A phenylalanine sits near the end of a helix in ribosome-binding factor A from Bacteroidota, its flat, oily ring sharing that helix with a methionine, a tyrosine and acidic aspartates. Together with nearby loops and strands, this helix forms the target site for a 65-residue minibinder.

The target's sequence: MESKRQQKVARQLQKDLSEIFQRELPHAFNGAFITVTNVRVSPDLGIARVYLSFLAAKNKQLLLEAVEEKGRSIRQLLGERVRHQLRIVPDLQFYIDDTAEYADKMDKLFAGLVIPPATDDDKE

The starting binder's sequence: MSRYERYQREFEEAKQEIKDRMRRNYGGDIDDEDAYSNDYARRLRRYFKRYFDRIERRLERLAAQ

Here is the predicted structure of the unmutated complex.
């Protein structure tokens, strides 16, 4: 159960990180659209777990690695946005969230499964 | 295995996968309306509930024939 402080910080970080990905790094990841789907912070606010959706990506693991490679720069940009609000800028850990993409895959799978309608057109 | 039984098995597997992802990534139970405070997660939960309802109705119609 997250405290109210953890929840408040998580909401702020989700907003700030979303803006960083959209405004400051829009071309850094080969045109992929990156959505910050969730942020969870540790009780001491020292670690932030950042969940990312990569909607236009063929290789999400490579994109995740590219984000991790820029992690220090992302944390620096985050620090500039939050340094008057937080005593400590959290370390960032990034995770893939493929939930929406899995939903799209399943929607296509079930669209291809033909369930015959009750038909008025069958000849008897 | 009949077409109905195959569809039903695949649907139940997909449903469980979605529930597991929602729990892993957002920490909540998709069947609990108030499980998610995150706006993205709430919209996704609503989408999946409508989607499950739609497929369940189709399978029920197939089973009744």
């Amino acid at each position: 159960m997250e405290s109210k402080r953890q929840q408040k910080v998580a909401r702020q970080l989700q907003k700030d990180l979303s803006e960083i990905f959209q405004r400051e790094l829009p071309h850094a990841f080969n045109g992929a659209f990156i959505t910050v789907t969730n942020v969870r912070v540790s009780p001491d606010l020292g670690i932030a777990r950042v969940y990312l959706s990569f909607l236009a990506a063929k290789n999400k693991q490579l994109l995740l690695e590219a984000v991790e490679e820029k992690g220090r720069s992302i944390r620096q940009l985050l620090g500039e946005r939050v340094r008057h609000q937080l005593r400590i800028v959290p370390d960032l850990q990034f995770y893939i969230d493929d939930t929406a993409e899995y939903a799209d895959k399943m929607d296509k799978l079930f669209a291809g499964l033909v369930i015959p309608p009750a038909t008025d057109d069958d000849k008897e | 295995m009949s077409r109905y039984e195959r569809y039903q098995r695949e649907f139940e597997e997909a449903k469980q996968e979605i529930k597991d992802r929602m729990r892993r990534n957002y920490g909540g139970d998709i069947d609990d309306e108030d499980a998610y405070s995150n706006d993205y997660a709430r919209r996704l939960r609503r989408y999946f509930k409508r989607y499950f309802d739609r497929i369940e109705r189709r399978l029920e119609r197939l089973a009744a024939q």

The binder has two helices joined by a loop, and reaches from the target's strand residues Thr37 and Asn38 to its Phe110 and the tail beyond. Every structure and binding outcome described here is computed rather than measured. Each variant makes one swap in the working design, the best so far, and is compared with it.

Hypothetically, would Asn38Asp make this binder worse at binding the target or better? Worse, by prediction. In the binder's loop, Asn38 hydrogen-bonds to the backbone of target Thr37 and to the target's own Asn38. Aspartate has nearly the same shape but is charged and cannot donate a hydrogen bond, which may be the trouble. The variant has no reliable modelled placement, so its contacts are unknown.

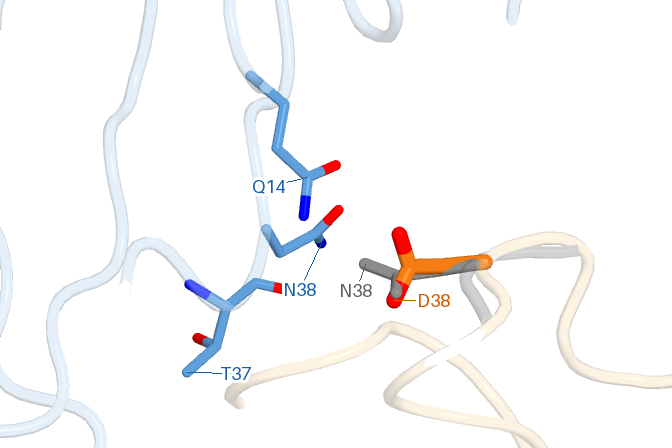
Asn38Asp laid onto the earlier design's pose, with the old side chain in gray, the new one in orange and target Gln14, Thr37 and Asn38 in blue. The close-ups each come from a single predicted structure, whose polar contacts are dashed; the text goes by what most predictions agree on, which may be fewer bonds.

Would you expect Asn25Trp to destabilise the binder–target complex? Yes, the complex is predicted to be less stable. Binder Asn25, in the first helix, hydrogen-bonds to target Asp97 and Thr99, and through its backbone to target Asn38. With tryptophan, no dependable arrangement emerges. A bulky ring is probably a poor substitute for a small amide in this polar spot.

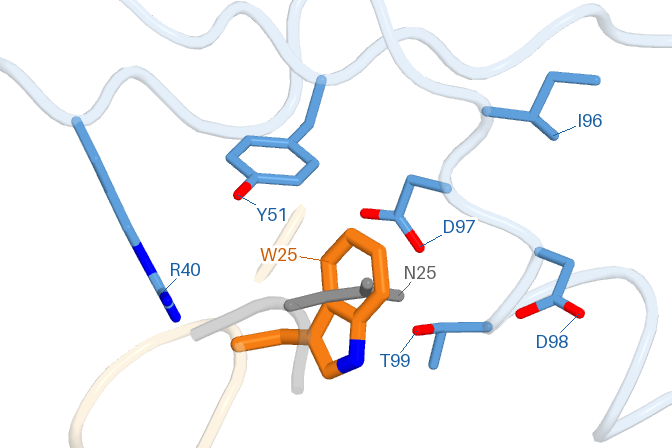
Asn25Trp among target Arg40, Tyr51, Asp97 and Thr99.

Would you expect Phe11Tyr to loosen this binder's hold on the target? No, the predicted hold is about the same. Either ring at this first-helix position rests against target Phe110, so the added hydroxyl seems to matter little. Binder Tyr40 picks up a contact with target Thr35, to no evident benefit, and the working design keeps Phe11.

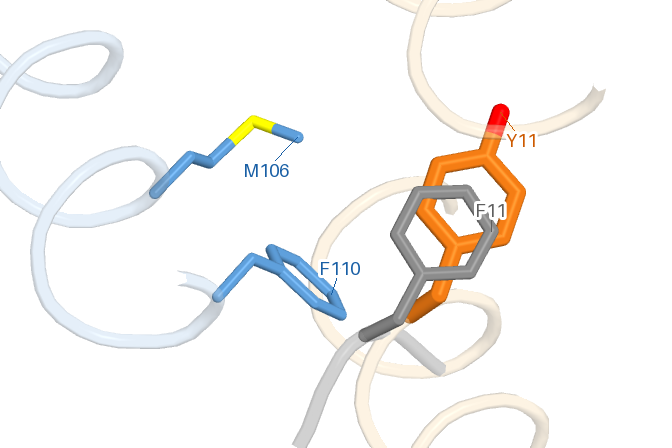
Phe11Tyr beside target Met106 and Phe110.

Would Asn38Thr make for a worse binder or a better one? Worse, according to the computation. Threonine is polar, but it is shorter than asparagine and may not span the gap from the binder's loop to target Thr37 and Asn38. That remains an inference, because the variant's position on the target is uncertain.

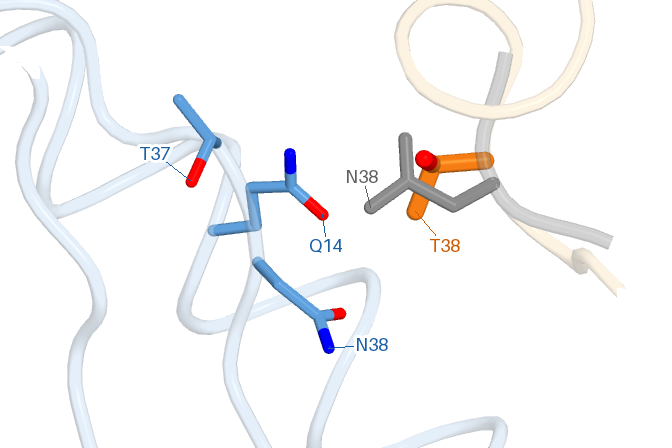
Asn38Thr laid onto the earlier design's pose, near target Gln14, Thr37 and Asn38.

Is Tyr51Trp likely to destabilise the complex? No, the complex is predicted to be far more stable. In the binder's second helix, Tyr51 lies against target Asp107. Tryptophan hydrogen-bonds to that aspartate and also covers target Met106 and Phe110. Its broad ring with a single NH appears well matched to an oily patch with an acidic edge.

Elsewhere, binder Arg3 gains a hydrogen bond to the backbone of target Gly112, while binder Tyr7 and Arg58 meet target Phe110 and Leu113, respectively. Trp51 joins the working design.

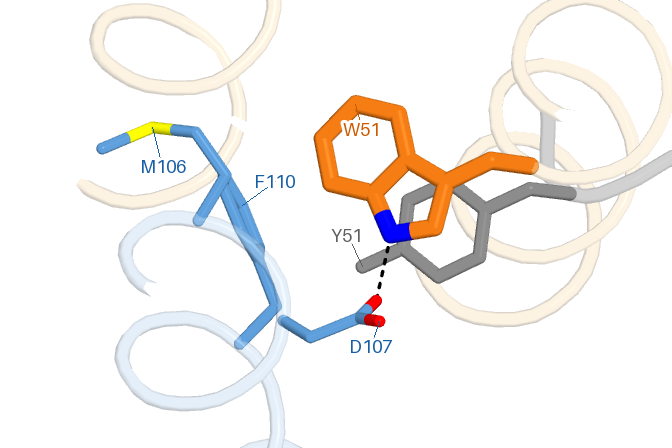
Tyr51Trp with target Met106, Asp107 and Phe110.

Would Arg21His loosen the binder's hold? Yes, the modelled hold is much looser. Arg21, in the binder's first helix, forms a salt bridge with target Asp98 and leans on target Tyr102. Histidine still touches Tyr102 and hydrogen-bonds to target Thr99, but the bridge is gone, and the contacts of binder Ala14 and Glu17 shift. The cost could come from the lost charge or from accommodating a rigid ring, and this variant cannot separate the two.

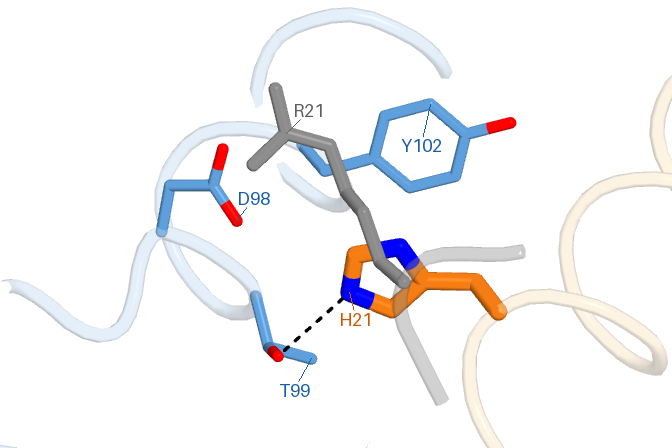
Arg21His with target Asp98, Thr99 and Tyr102.

Hypothetically, would binding be worse or better with Tyr26Gln? Far worse, the prediction says. Binder Tyr26, in the first helix, lies across target Thr37 and Asn38 while hydrogen-bonding to target Asp97, linking a strand to a loop. Glutamine can hydrogen-bond too, but presumably lacks the reach and flat surface to do both jobs. No trustworthy complex is found for it.

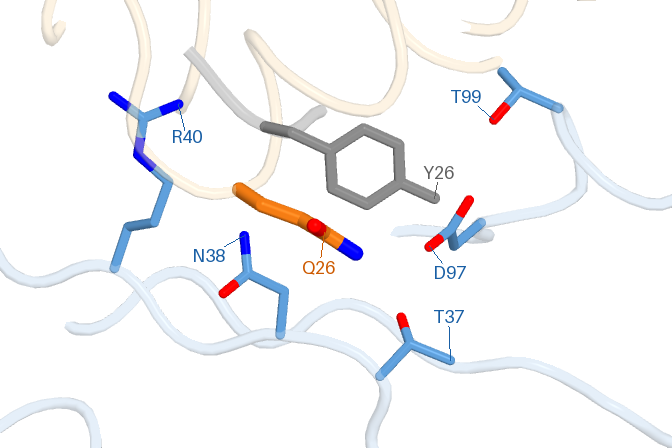
Tyr26Gln near target Thr37, Asn38 and Asp97.

Would you expect Trp51Lys to destabilise the complex? Yes, computed stability falls. Lysine makes a salt bridge with target Asp107 and still touches target Met106, but gives up the contact with target Phe110. Binder Phe11 and Phe52 now reach Met106, and binder Tyr47 meets target Ala103. In this setting the gains apparently do not repay the loss of the large ring, and Trp51 stays.

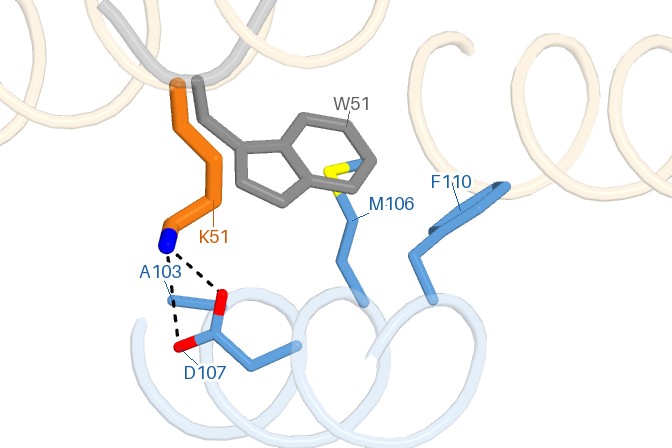
Trp51Lys with target Ala103, Met106, Asp107 and Phe110.

Should Phe11Val loosen the hold on the target? Yes, it is predicted to loosen greatly. Valine still touches target Phe110, but binder Arg58 and Leu59 lose target Leu113, and binder Arg3 loses its bond to target Gly112. Since tyrosine is tolerated here, the position seems to need the size of an aromatic ring, perhaps to keep this end of the interface seated.

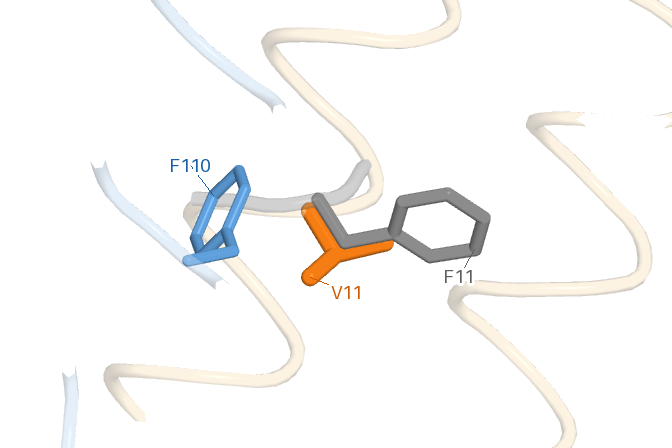
Phe11Val beside target Phe110, with the old binder laid onto the new pose.

Would Leu59Ala leave the binder worse or better at binding? Worse, as modelled. Leu59, late in the binder's second helix, rests on target Leu113, whereas alanine makes no lasting contact. Binder Arg58 also leaves Leu113, and binder Arg3 lets go of target Gly112. The leucine pair plausibly helps steady the target's tail in this design.

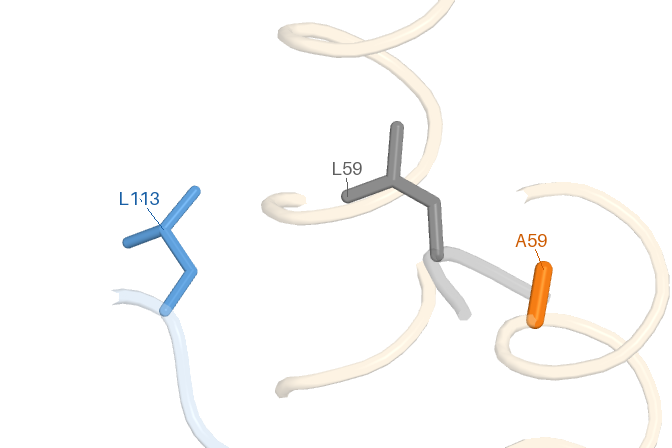
Leu59Ala beside target Leu113.

With Trp51 in the binder, would Asn38Thr destabilise the complex? Yes, it is again predicted to be destabilised. Here the binder's asparagine hydrogen-bonds to target Gln14, Asn38 and the Thr37 backbone, and threonine only grazes those residues. This supports the idea that the loop needs polar groups with the right reach and geometry.

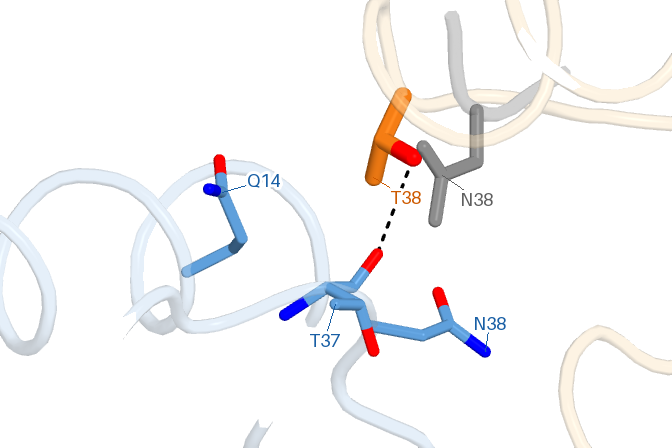
Asn38Thr with target Gln14, Thr37 and Asn38.

Would you expect Arg21Tyr to loosen the binder's grip? Yes, the computed grip is far weaker. Tyrosine cannot reproduce arginine's salt bridge to target Asp98, and the variant cannot be placed well enough to tell whether it still meets target Tyr102. Like histidine, it puts a stiff ring where a flexible chain was, so shape may be the shared problem.

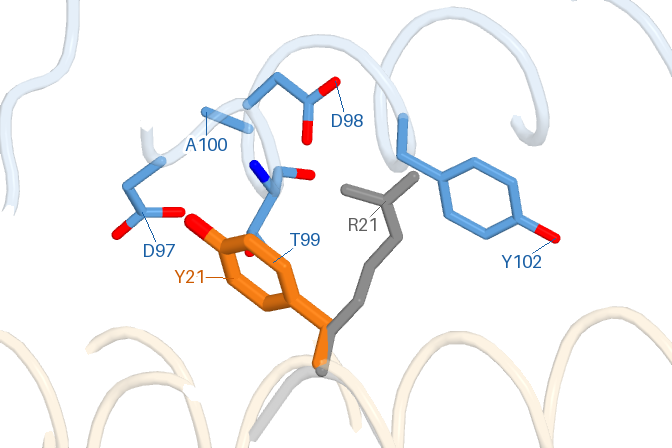
Arg21Tyr laid onto the earlier design's pose, near target Asp98, Thr99 and Tyr102.

Hypothetically, would Glu17Phe weaken binding or improve it? Predicted binding weakens. Both side chains at this first-helix position lie against target Tyr102, but with phenylalanine present, binder Arg21 loses its own contact with that ring. Binder Arg3 and Arg58 also lose contacts with the target's tail. The new ring may crowd its neighbour while adding little of its own.

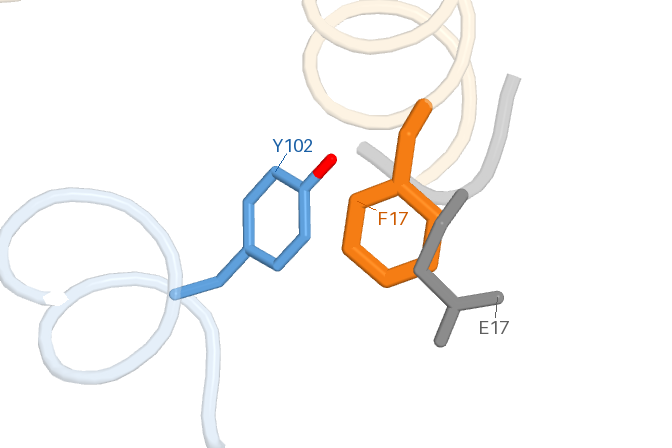
Glu17Phe beside target Tyr102.

Would Phe48Ile destabilise the complex? No, the modelled complex is more stable. Phe48, in the binder's second helix, sits on target Thr99 and Ala103, which isoleucine hardly brushes. Other binder residues move in, however: Ile18 meets target Ala103, Met22 meets target Thr99, and Tyr26 hydrogen-bonds to target Thr37. Less bulk may let the first helix settle closer, though binder Arg3 and Leu59 lose contacts with the tail. Ile48 is carried forward alongside Trp51.

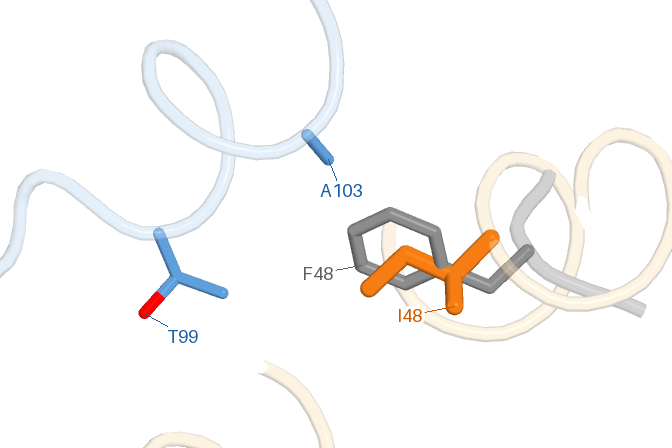
Phe48Ile with target Thr99 and Ala103.

Would you expect Arg21Ile to loosen the hold? No, the predicted hold is essentially unchanged. Isoleucine gives up the salt bridge to target Asp98 and the contact with target Tyr102, and only skims target Thr99. The contacts do not explain why this costs so little. It does suggest that the bridge is dispensable, at least with Ile48 in the binder, and that histidine and tyrosine may suffer for their rings. The working design keeps Arg21.

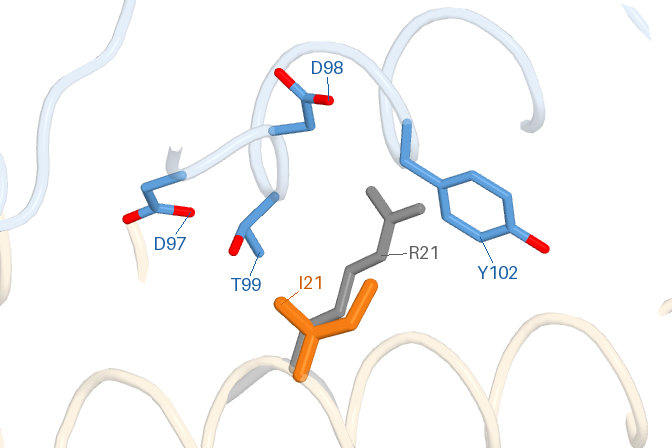
Arg21Ile with target Asp97, Asp98, Thr99 and Tyr102.

Would Asn38Trp make this binder worse or better? Much worse, by prediction. Tryptophan rests against target Arg11 and Gln14, but makes none of asparagine's hydrogen bonds to target Asn38 and the Thr37 backbone. Extra surface in the binder's loop seems a poor trade for polar bonds to the strand.

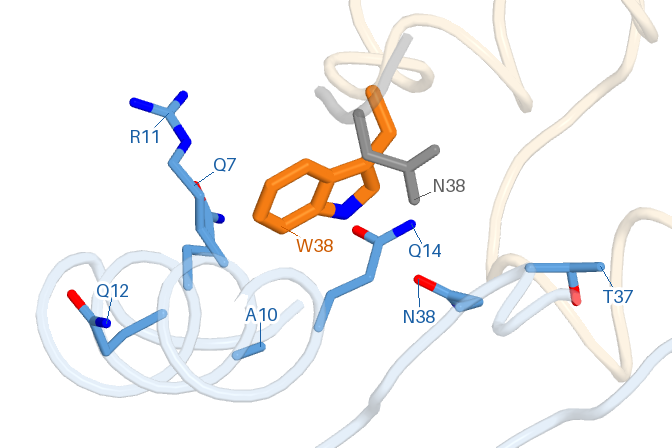
Asn38Trp among target Arg11, Gln14, Thr37 and Asn38.

Would you expect Asn38Leu to destabilise the complex? Yes, the computed loss of stability is large. Leucine is close to asparagine in size, but its side chain cannot hydrogen-bond to target Thr37 or Asn38. No convincing bound arrangement is found, so the missing amide is a likely cause rather than a demonstrated one.

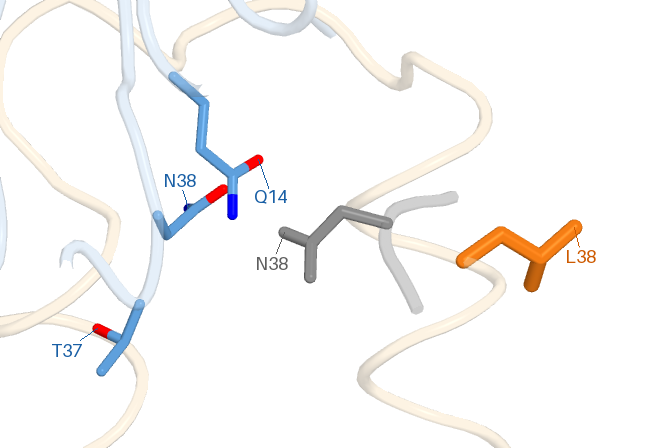
Asn38Leu laid onto the earlier design's pose, near target Gln14, Thr37 and Asn38.

With Ile48 in the binder, would Trp51Lys loosen the hold? No, it is predicted to tighten it. Tryptophan covers target Met106 and Phe110 and hydrogen-bonds to target Asp107. Lysine instead runs along target Ala103 and forms salt bridges with target Asp104 and Asp107. Binder Phe11, Ile18 and Phe52 take up contact with Met106, while binder Tyr47 loses its contacts with Ala103 and Asp107.

The same swap ranks worse when the binder has Phe48, and nothing else differs between the two settings. Perhaps the smaller isoleucine lets lysine reach Asp104 as well. Lys51 enters the working design.

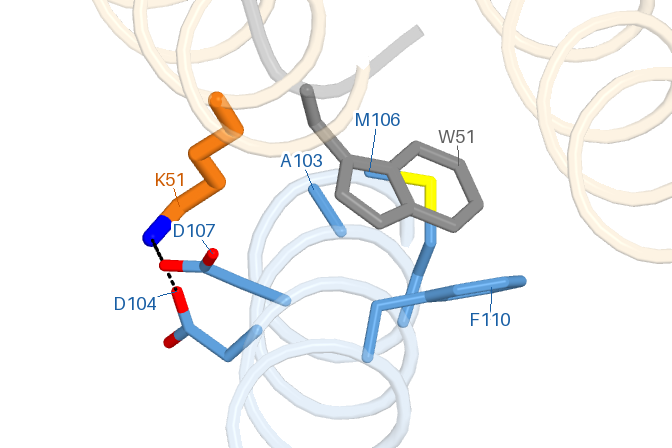
Trp51Lys with target Ala103, Asp104, Met106, Asp107 and Phe110.

The best design overall is therefore Phe48Ile/Tyr51Lys. It is predicted to bind far better than the start, and its interface is modelled with confidence.

Its sequence: MSRYERYQREFEEAKQEIKDRMRRNYGGDIDDEDAYSNDYARRLRRYIKRKFDRIERRLERLAAQ

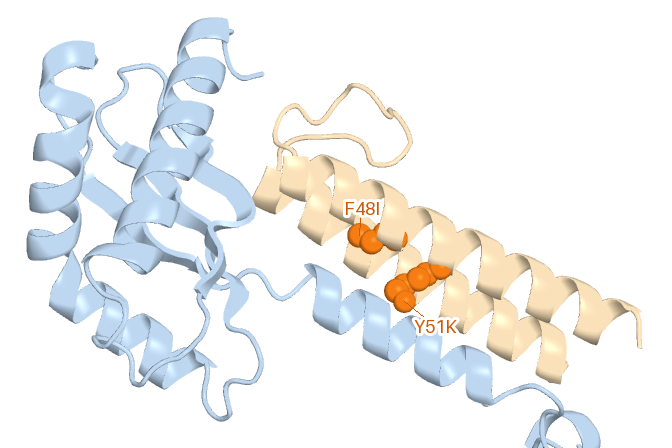
The whole final complex, with the target in pale blue, the binder in pale orange and the Phe48Ile/Tyr51Lys side chains as orange spheres.

So what does this target want from a binder? Around its Thr37, Asn38 and Asp97, the predictions favor well-placed hydrogen bonds from binder Asn25, Tyr26 and Asn38. Keep the small amides and the tyrosine ring. Binder position 38 is especially particular, with acidic, shorter, oily and bulky replacements all ranking lower.

Along the target's helix, the predictions favor an aromatic ring at binder position 11 against target Phe110, with valine a poor substitute. Near target Tyr102, they disfavor the rings tried at binder positions 17 and 21. Glutamate suits the former, and arginine or isoleucine the latter. At binder position 59, leucine ranks above alanine, although its contact with target Leu113 does not persist in the final design.

Binder positions 48 and 51 are best chosen together. With phenylalanine at 48, the predictions favor tryptophan at 51, covering target Met106 and Phe110. They favor most the smaller isoleucine at 48 with lysine at 51, which pairs with target Asp104 and Asp107 while the binder's other hydrophobic side chains cover the oily patch.